Researcher: The target is acylphosphatase from Moritella: MSQQGNQIIVHGRVQMVGFRYATAQQALQLGLTGHAINLKNGDVEVQIFGDKTELDKLIIWLREGPDTAQVDALEISALDYKMLSSFTQG

The starting binder is an antibody Fv: VH: EVQLVQSGAEVKKPGESLKISCKGSGYNFANSKIGWVRQMPGKGLEWMGIINLRNSIARYSPSFQGQVTISADKSISTAYLQWSSLKASDTAMYYCAREGSGGGSPAAFDYWGQGTLVTVSS VL: QSVLTQPPSVSGAPGQRVTISCTGSSSNIGDDTFVHWYQQLPGTAPKLLIYGNNNRPSGVPDRFSGSKSGTSASLAITGLQSEDEADYYCQSIDIILTAYVFGGGTKLTVL

This is the structural model for those sequences.
């Protein structure tokens, strides 16, 4: 059971559309920790930590996002695992 | 120029089915979202649901879940709103509206169809 | 009833300023949501008037302006003209419901 991390930079119409809240709900459902924060350029930075299987499930969900958002692309990179207590919207 | 052209007015009886259309032109229809909005006579605007044309998945307001079907045919740049069994309370004006796509713009219904008046009476 | 609350009507004389309020909650009017405004002239479809709280689409006169503070938004119309007589709707998304929500609408009468 490998504990890992991913950073996902989410491009599109993803700010001010409920994206960070929806991502947090999905992450909590999957038992993942991390954050979703708005970037100045209009993107959202998602960092997630947990079991690889659940990380992959969240990444699949991020390709579409909630119905109010429009995800155009994901930039996915690996992160070393960090022990965090929650998923924040930052 | 972006246009949304809706099918013509309908006069129906309770229990009949109906499918109305919204044809988009002047933009990349398949990479957009089309919302449907009801306006009952003398009343305000109500969001019914929206279809994401990139994946053809429709989502509905809780008030309209199970009451209508939203669909599209991307090959002819057309979205649809459909009832299997109309009620007198379905009498209203129905608008389609595009939610803008792409980066940089806040999500708003930036272009609207002319409306389709549906009258349901016995 | 509408999720966003607007006064049912407002009125003003030509040349005056009027404001139309739109009141919601932190899940639909707040730091993480935009408020949009639509004008519906009698017998016509709604038209986007203000987007992203305070931006005007091309062709909308600068006498129309929008603002947002706390859980409320406001549409201001200055230099009121008879052609401004219409219904005005605010709209946002509710981030908890993941739904598009409209205000109940405000009828503007030009006296």

What does the site look like?

Modeller: Binder residues carry H: or L: for the heavy or light chain, numbered sequentially along each; target residues have no prefix. The heavy chain makes mostly polar contacts. H:K33 hydrogen-bonds to the backbone of D67 and A69, H:N55 hydrogen-bonds to E64, and H:R59 and H:R54 form salt bridges with D67 and D72 respectively. The light chain lays hydrophobic side chains against M16, V17, G18, Y21 and T68, while L:D32 pairs with R20. All structures and outcomes here come from computation, not from an assay.

Researcher: Does H:G102->E/L:I95->S tend to improve or spoil binding?

Modeller: It is predicted to spoil it badly. In the starting design, H:G102 grazes R13, and L:I95 in CDR-L3 rests against G18 and Y21. The mutant has no reliable pose. A small polar serine may give up that hydrophobic contact, but the glutamate could also be responsible.

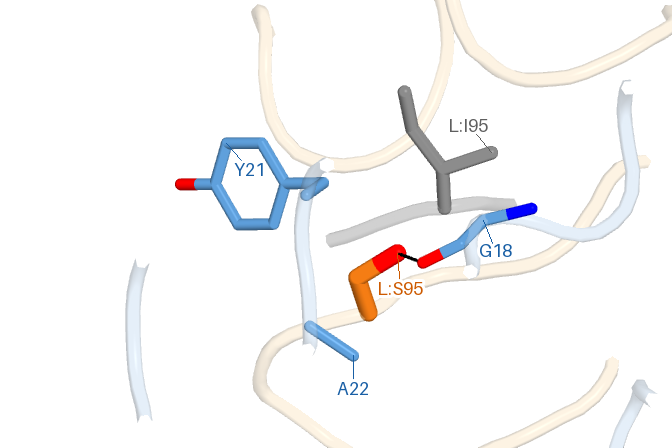
L:I95->S beside G18, Y21 and A22, with the old side chain gray, the new one orange and target residues blue. These views use one predicted model apiece and draw its polar contacts as dashes; only those that persist from model to model count as bonds in the text.

Researcher: Would L:F34->G tighten or loosen the grip?

Modeller: Neither, by the prediction, so the start remains the incumbent, the best design so far. The CDR-L1 ring's contact with M16 gives way to a hydrogen bond between backbones. L:D31 and L:D32 gain bonds to R20 and G18, while H:N55 loses E64, L:I95 loses G18 and L:Y100 loses T68. Gains and losses may cancel.

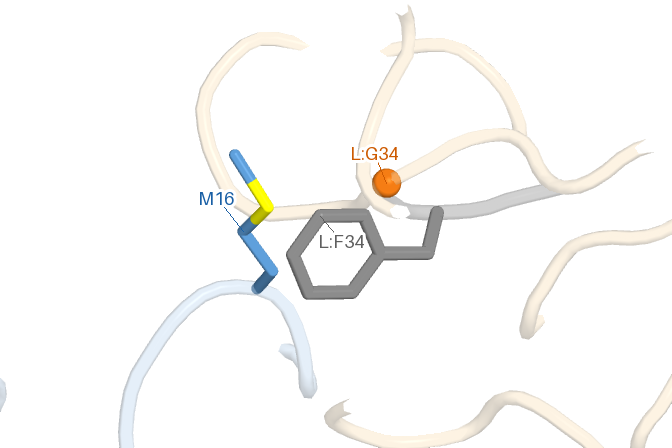
L:F34->G beside M16.

Researcher: If H:S105->E were adopted, would it be worth keeping?

Modeller: Not especially; predicted binding barely changes. This CDR-H3 serine has no consistent contact, and glutamate only brushes R13, without forming a salt bridge.

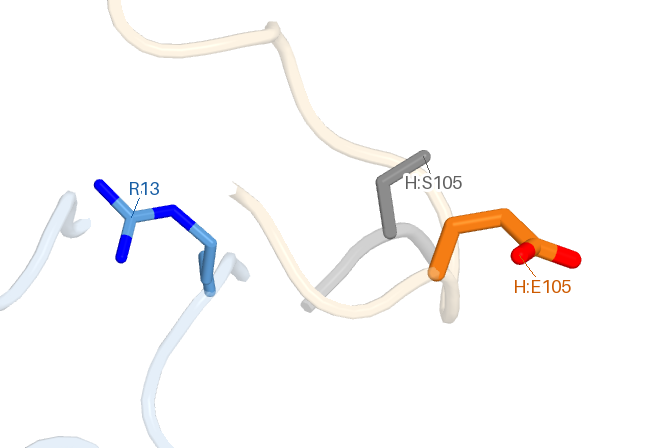
H:S105->E near R13.

Researcher: Can you tell me whether H:N55->D/H:G100->S improves or worsens binding?

Modeller: It worsens computed binding. H:N55 in CDR-H2 bonds to E64 in the incumbent, and H:G100 skims R13. The mutant cannot be placed with confidence. Aspartate may repel the acidic E64, though its effect is not separated from the serine's.

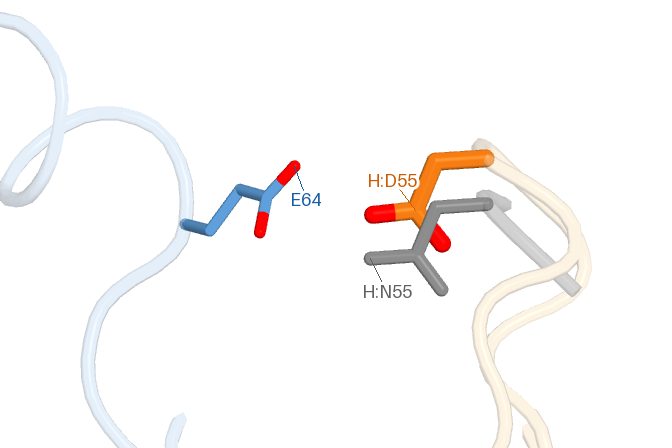
H:N55->D beside E64.

Researcher: Does L:F34->V/L:I95->Y tend to help or spoil binding?

Modeller: It is expected to spoil it. The original residues cover M16, G18 and Y21, and the new arrangement is uncertain. Since glycine is tolerated at L:34, I suspect the bulky tyrosine, although branched valine need not behave like glycine.

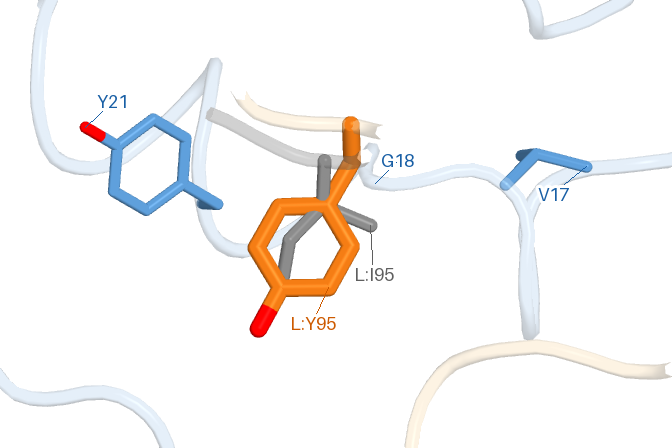
L:I95->Y beside V17, G18 and Y21.

Researcher: Would H:R59->D tighten or loosen the grip?

Modeller: Loosen it greatly, the prediction says. Arginine lies against D67 and forms a salt bridge with it; with aspartate, no dependable pose emerges. The likely cause is that attraction to this loop turns into repulsion.

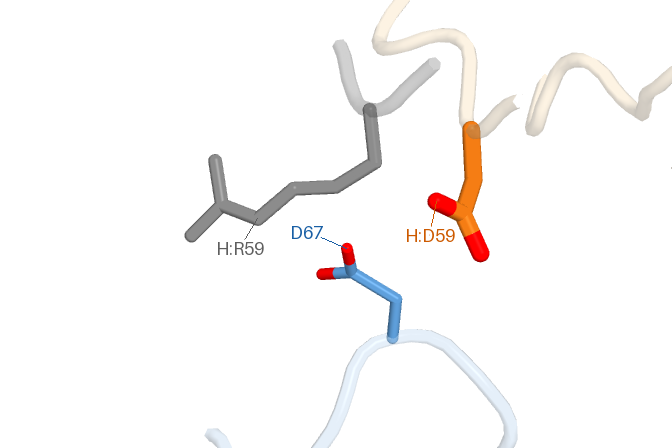
H:R59->D beside D67.

Researcher: Would H:S105->W/L:F34->R be worth keeping?

Modeller: No, predicted binding declines sharply. H:S105 has no regular partner, L:F34 leans on M16, and the mutant's placement is unresolved. Tryptophan may crowd the interface, or charged arginine may suit the methionine poorly.

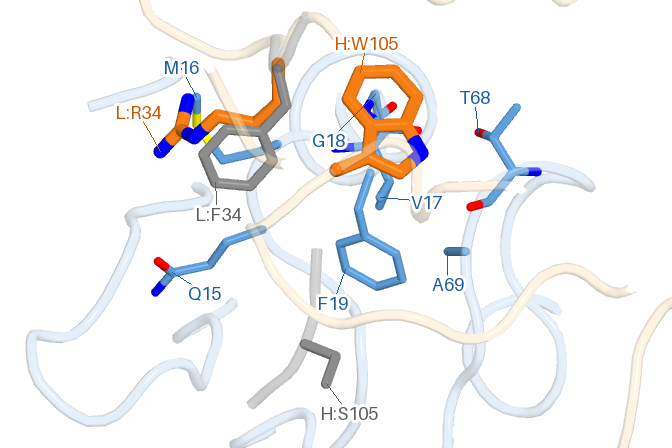
H:S105->W/L:F34->R laid onto the incumbent's pose, near Q15 through F19, T68 and A69.

Researcher: Does H:S101->D improve or worsen binding?

Modeller: Neither; it looks neutral in the prediction. Serine and aspartate both make only glancing contact with R13. A nearby opposite charge does not guarantee a salt bridge.

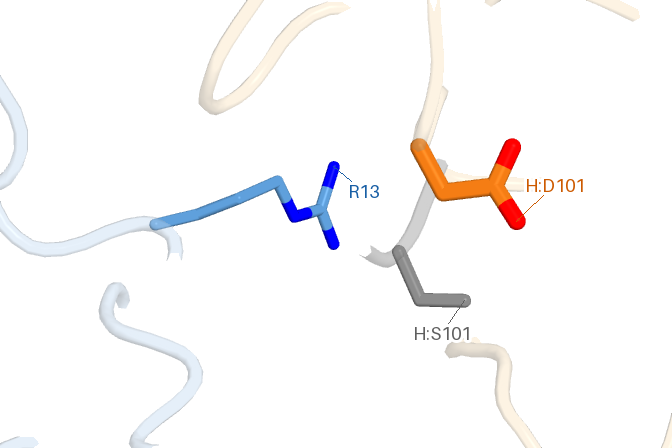
H:S101->D near R13.

Researcher: Does H:R54->K/H:A107->R tend to improve or spoil binding?

Modeller: It is predicted to spoil it severely. H:R54 lies along Q70, bonds to the V71 backbone and pairs with D72, while H:A107 just reaches R13. Without a trustworthy mutant pose, I can only infer that the shorter lysine serves that strand less well, or that the new arginine repels R13.

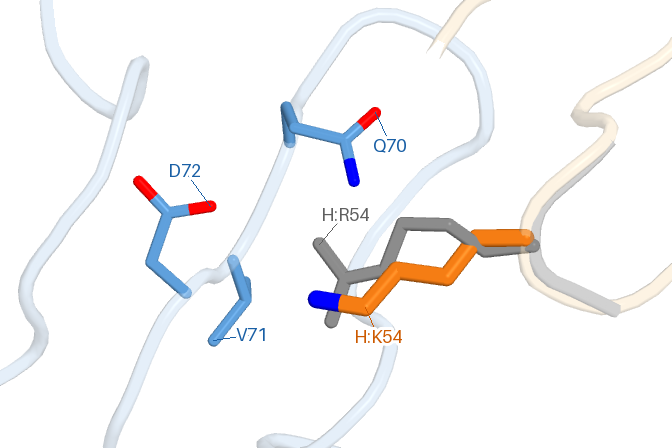
H:R54->K laid onto the incumbent's pose, beside Q70, V71 and D72.

Researcher: Would L:I95->F/L:I96->S tighten or loosen the grip?

Modeller: Loosen it, as modelled. Both isoleucines sit against Y21 on a helix, and L:I95 also meets G18. The new contacts are uncertain, but a rigid ring and a small polar group may fit that surface less well.

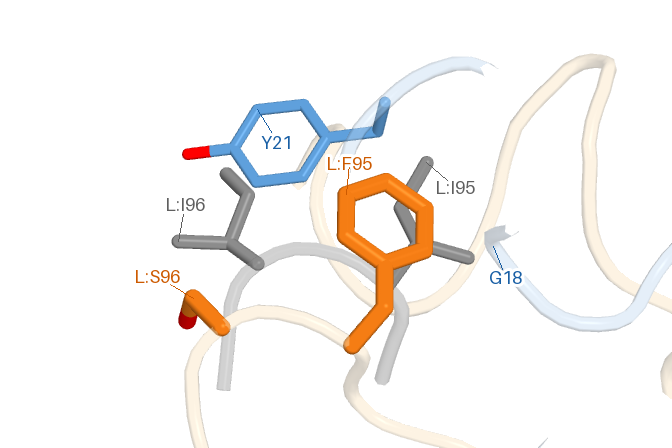
L:I95->F/L:I96->S beside G18 and Y21.

Researcher: If H:I57->K/H:G103->R were adopted, would it be worth keeping?

Modeller: Yes, predicted binding improves, and this mutant becomes the incumbent. Neither original residue has a stable contact. Now H:K57 forms a salt bridge with D67, while H:R103 reaches from CDR-H3 to pair with D43 and hydrogen-bond to the backbone of G12 and N41. H:R54 loses its V71 bond and L:Y100 leaves T68. Matching those acidic residues probably outweighs the losses, though neither substitution can take the credit alone.

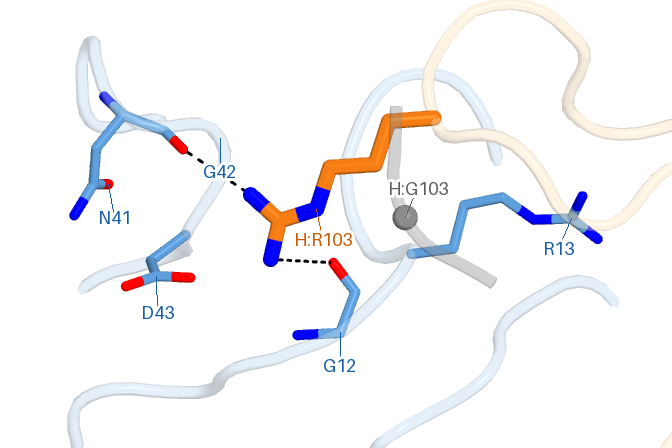
H:G103->R, with the old binder laid onto the new pose, among G12, R13, N41, G42 and D43.

Researcher: Can you tell me whether H:A107->N improves or worsens binding?

Modeller: It improves computed binding greatly and is carried forward. Alanine only grazes R13, whereas asparagine hydrogen-bonds to the T68 backbone. H:S101 also gains a backbone hydrogen bond to R13, as H:P106 stops resting on that residue. The amide may anchor CDR-H3 in a more favorable position.

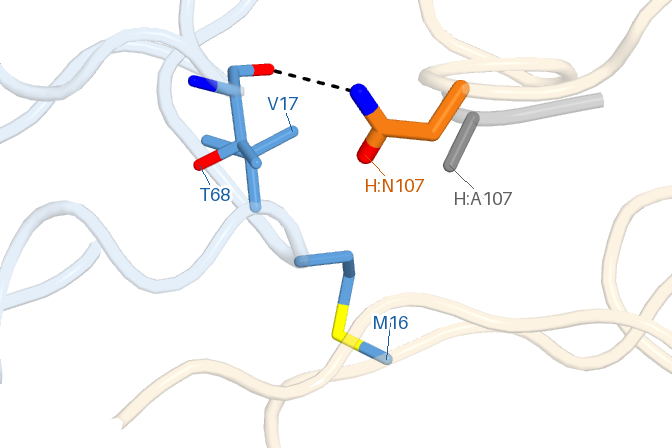
H:A107->N near M16, V17 and T68.

Researcher: Does H:A58->T tend to improve or spoil binding?

Modeller: It is predicted to improve it, so it joins the incumbent. Alanine has no lasting contact, and threonine scarcely reaches D67. The contacts do not explain the gain.

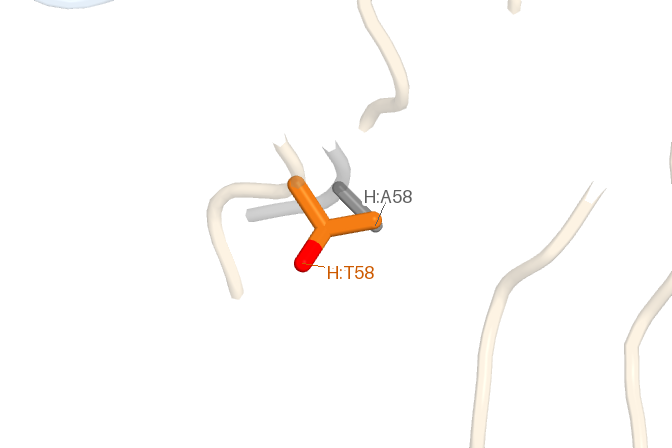
H:A58->T, with no target residue close enough to be drawn.

Researcher: Would L:T33->H tighten or loosen the grip?

Modeller: Loosen it, by the prediction. Either residue at this CDR-L1 position merely brushes M16, so the contacts offer no clear reason.

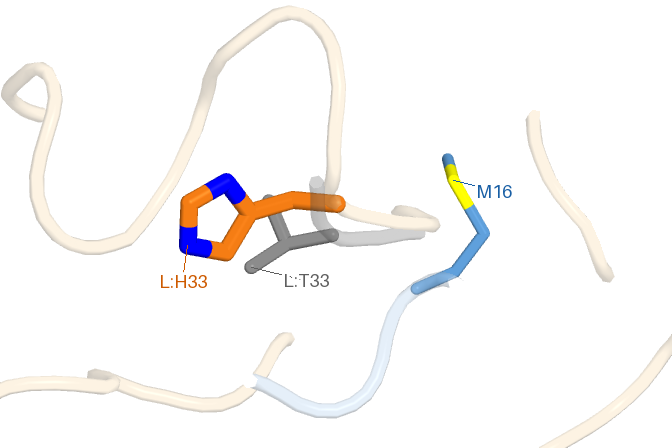
L:T33->H near M16.

Researcher: Would H:K33->R/L:T98->R be worth keeping?

Modeller: No, modelled binding declines. H:R33 keeps the lysine's bonds to the D67 and A69 backbone but brings its positive charge near R13. L:T98, which rests on D67 in the incumbent, becomes an arginine that forms a salt bridge there. H:P106 gains contact with R13 and L:D32 bonds to G18, but H:N52 loses its bond to Q70 and H:S101 its bond to R13. Either substitution could be at fault.

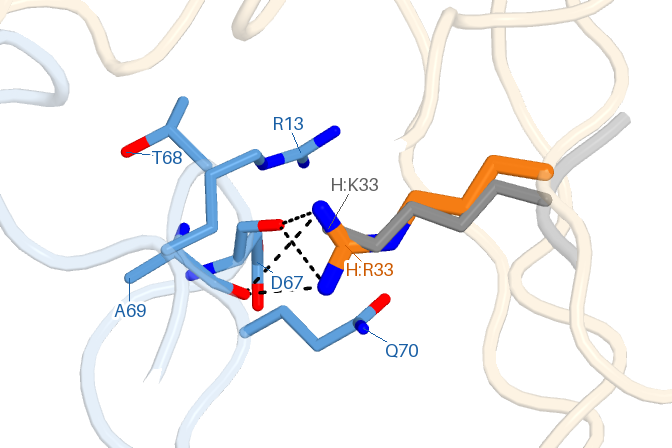
H:K33->R near R13 and D67 through Q70.

Researcher: Does L:T98->R alone improve or worsen binding?

Modeller: It worsens predicted binding. Threonine sits against D67, whereas this arginine hardly meets it. Arginine fares worse both here and in the paired mutant with its salt bridge, suggesting that a compact residue fits better. That earlier decline therefore cannot be pinned on H:K33->R.

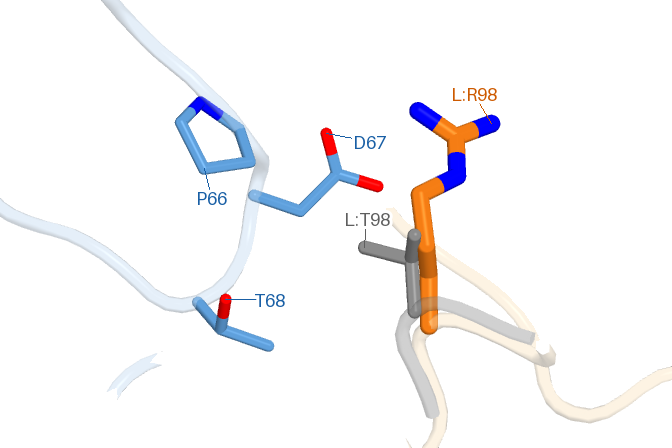
L:T98->R beside P66, D67 and T68.

Researcher: Which design ranks best overall?

Modeller: The one carrying H:I57->K/H:A58->T/H:G103->R/H:A107->N, predicted to bind far better than the start, with a confidently modelled interface: VH: EVQLVQSGAEVKKPGESLKISCKGSGYNFANSKIGWVRQMPGKGLEWMGIINLRNSKTRYSPSFQGQVTISADKSISTAYLQWSSLKASDTAMYYCAREGSGRGSPNAFDYWGQGTLVTVSS VL: QSVLTQPPSVSGAPGQRVTISCTGSSSNIGDDTFVHWYQQLPGTAPKLLIYGNNNRPSGVPDRFSGSKSGTSASLAITGLQSEDEADYYCQSIDIILTAYVFGGGTKLTVL

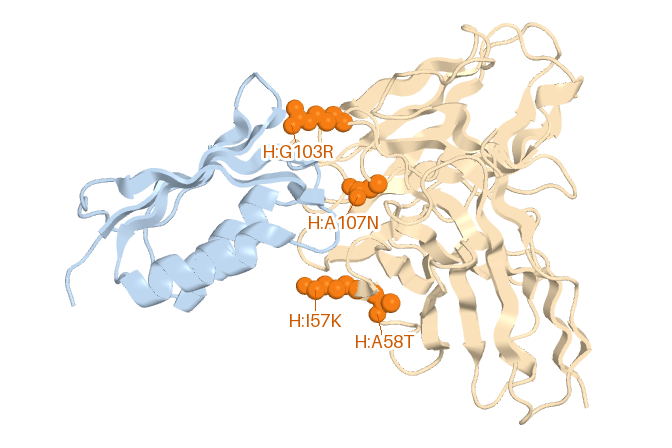
The final complex, target pale blue and binder pale orange, with side chains that differ from the start as orange spheres.

Researcher: What does this target want from a binder?

Modeller: The predictions favor positive side chains facing its acidic residues: H:R59 at D67, H:R54 at D72 and H:R103 at D43. The benefit of H:R103 is seen only together with H:K57, whose salt bridge is not among the final design's steady contacts. They also favor hydrogen-bond donors along the backbone from D67 to A69, supplied by H:K33 and H:N107, and threonine at H:58 for unclear reasons. Neutral amides at H:52 and H:55 meet Q70 and E64, while the acidic H:E99 and L:D32 pair with R13 and R20. Isoleucines at L:93, L:95 and L:96 cover the patch around V17, G18 and Y21.

The predictions argue against aspartate at H:59, arginine at L:98 and histidine at L:33. Every mutant replacing L:I95 also ranks lower, though each carries a second substitution. Extra acids at H:101 or H:105 only skim R13 and bring no expected gain.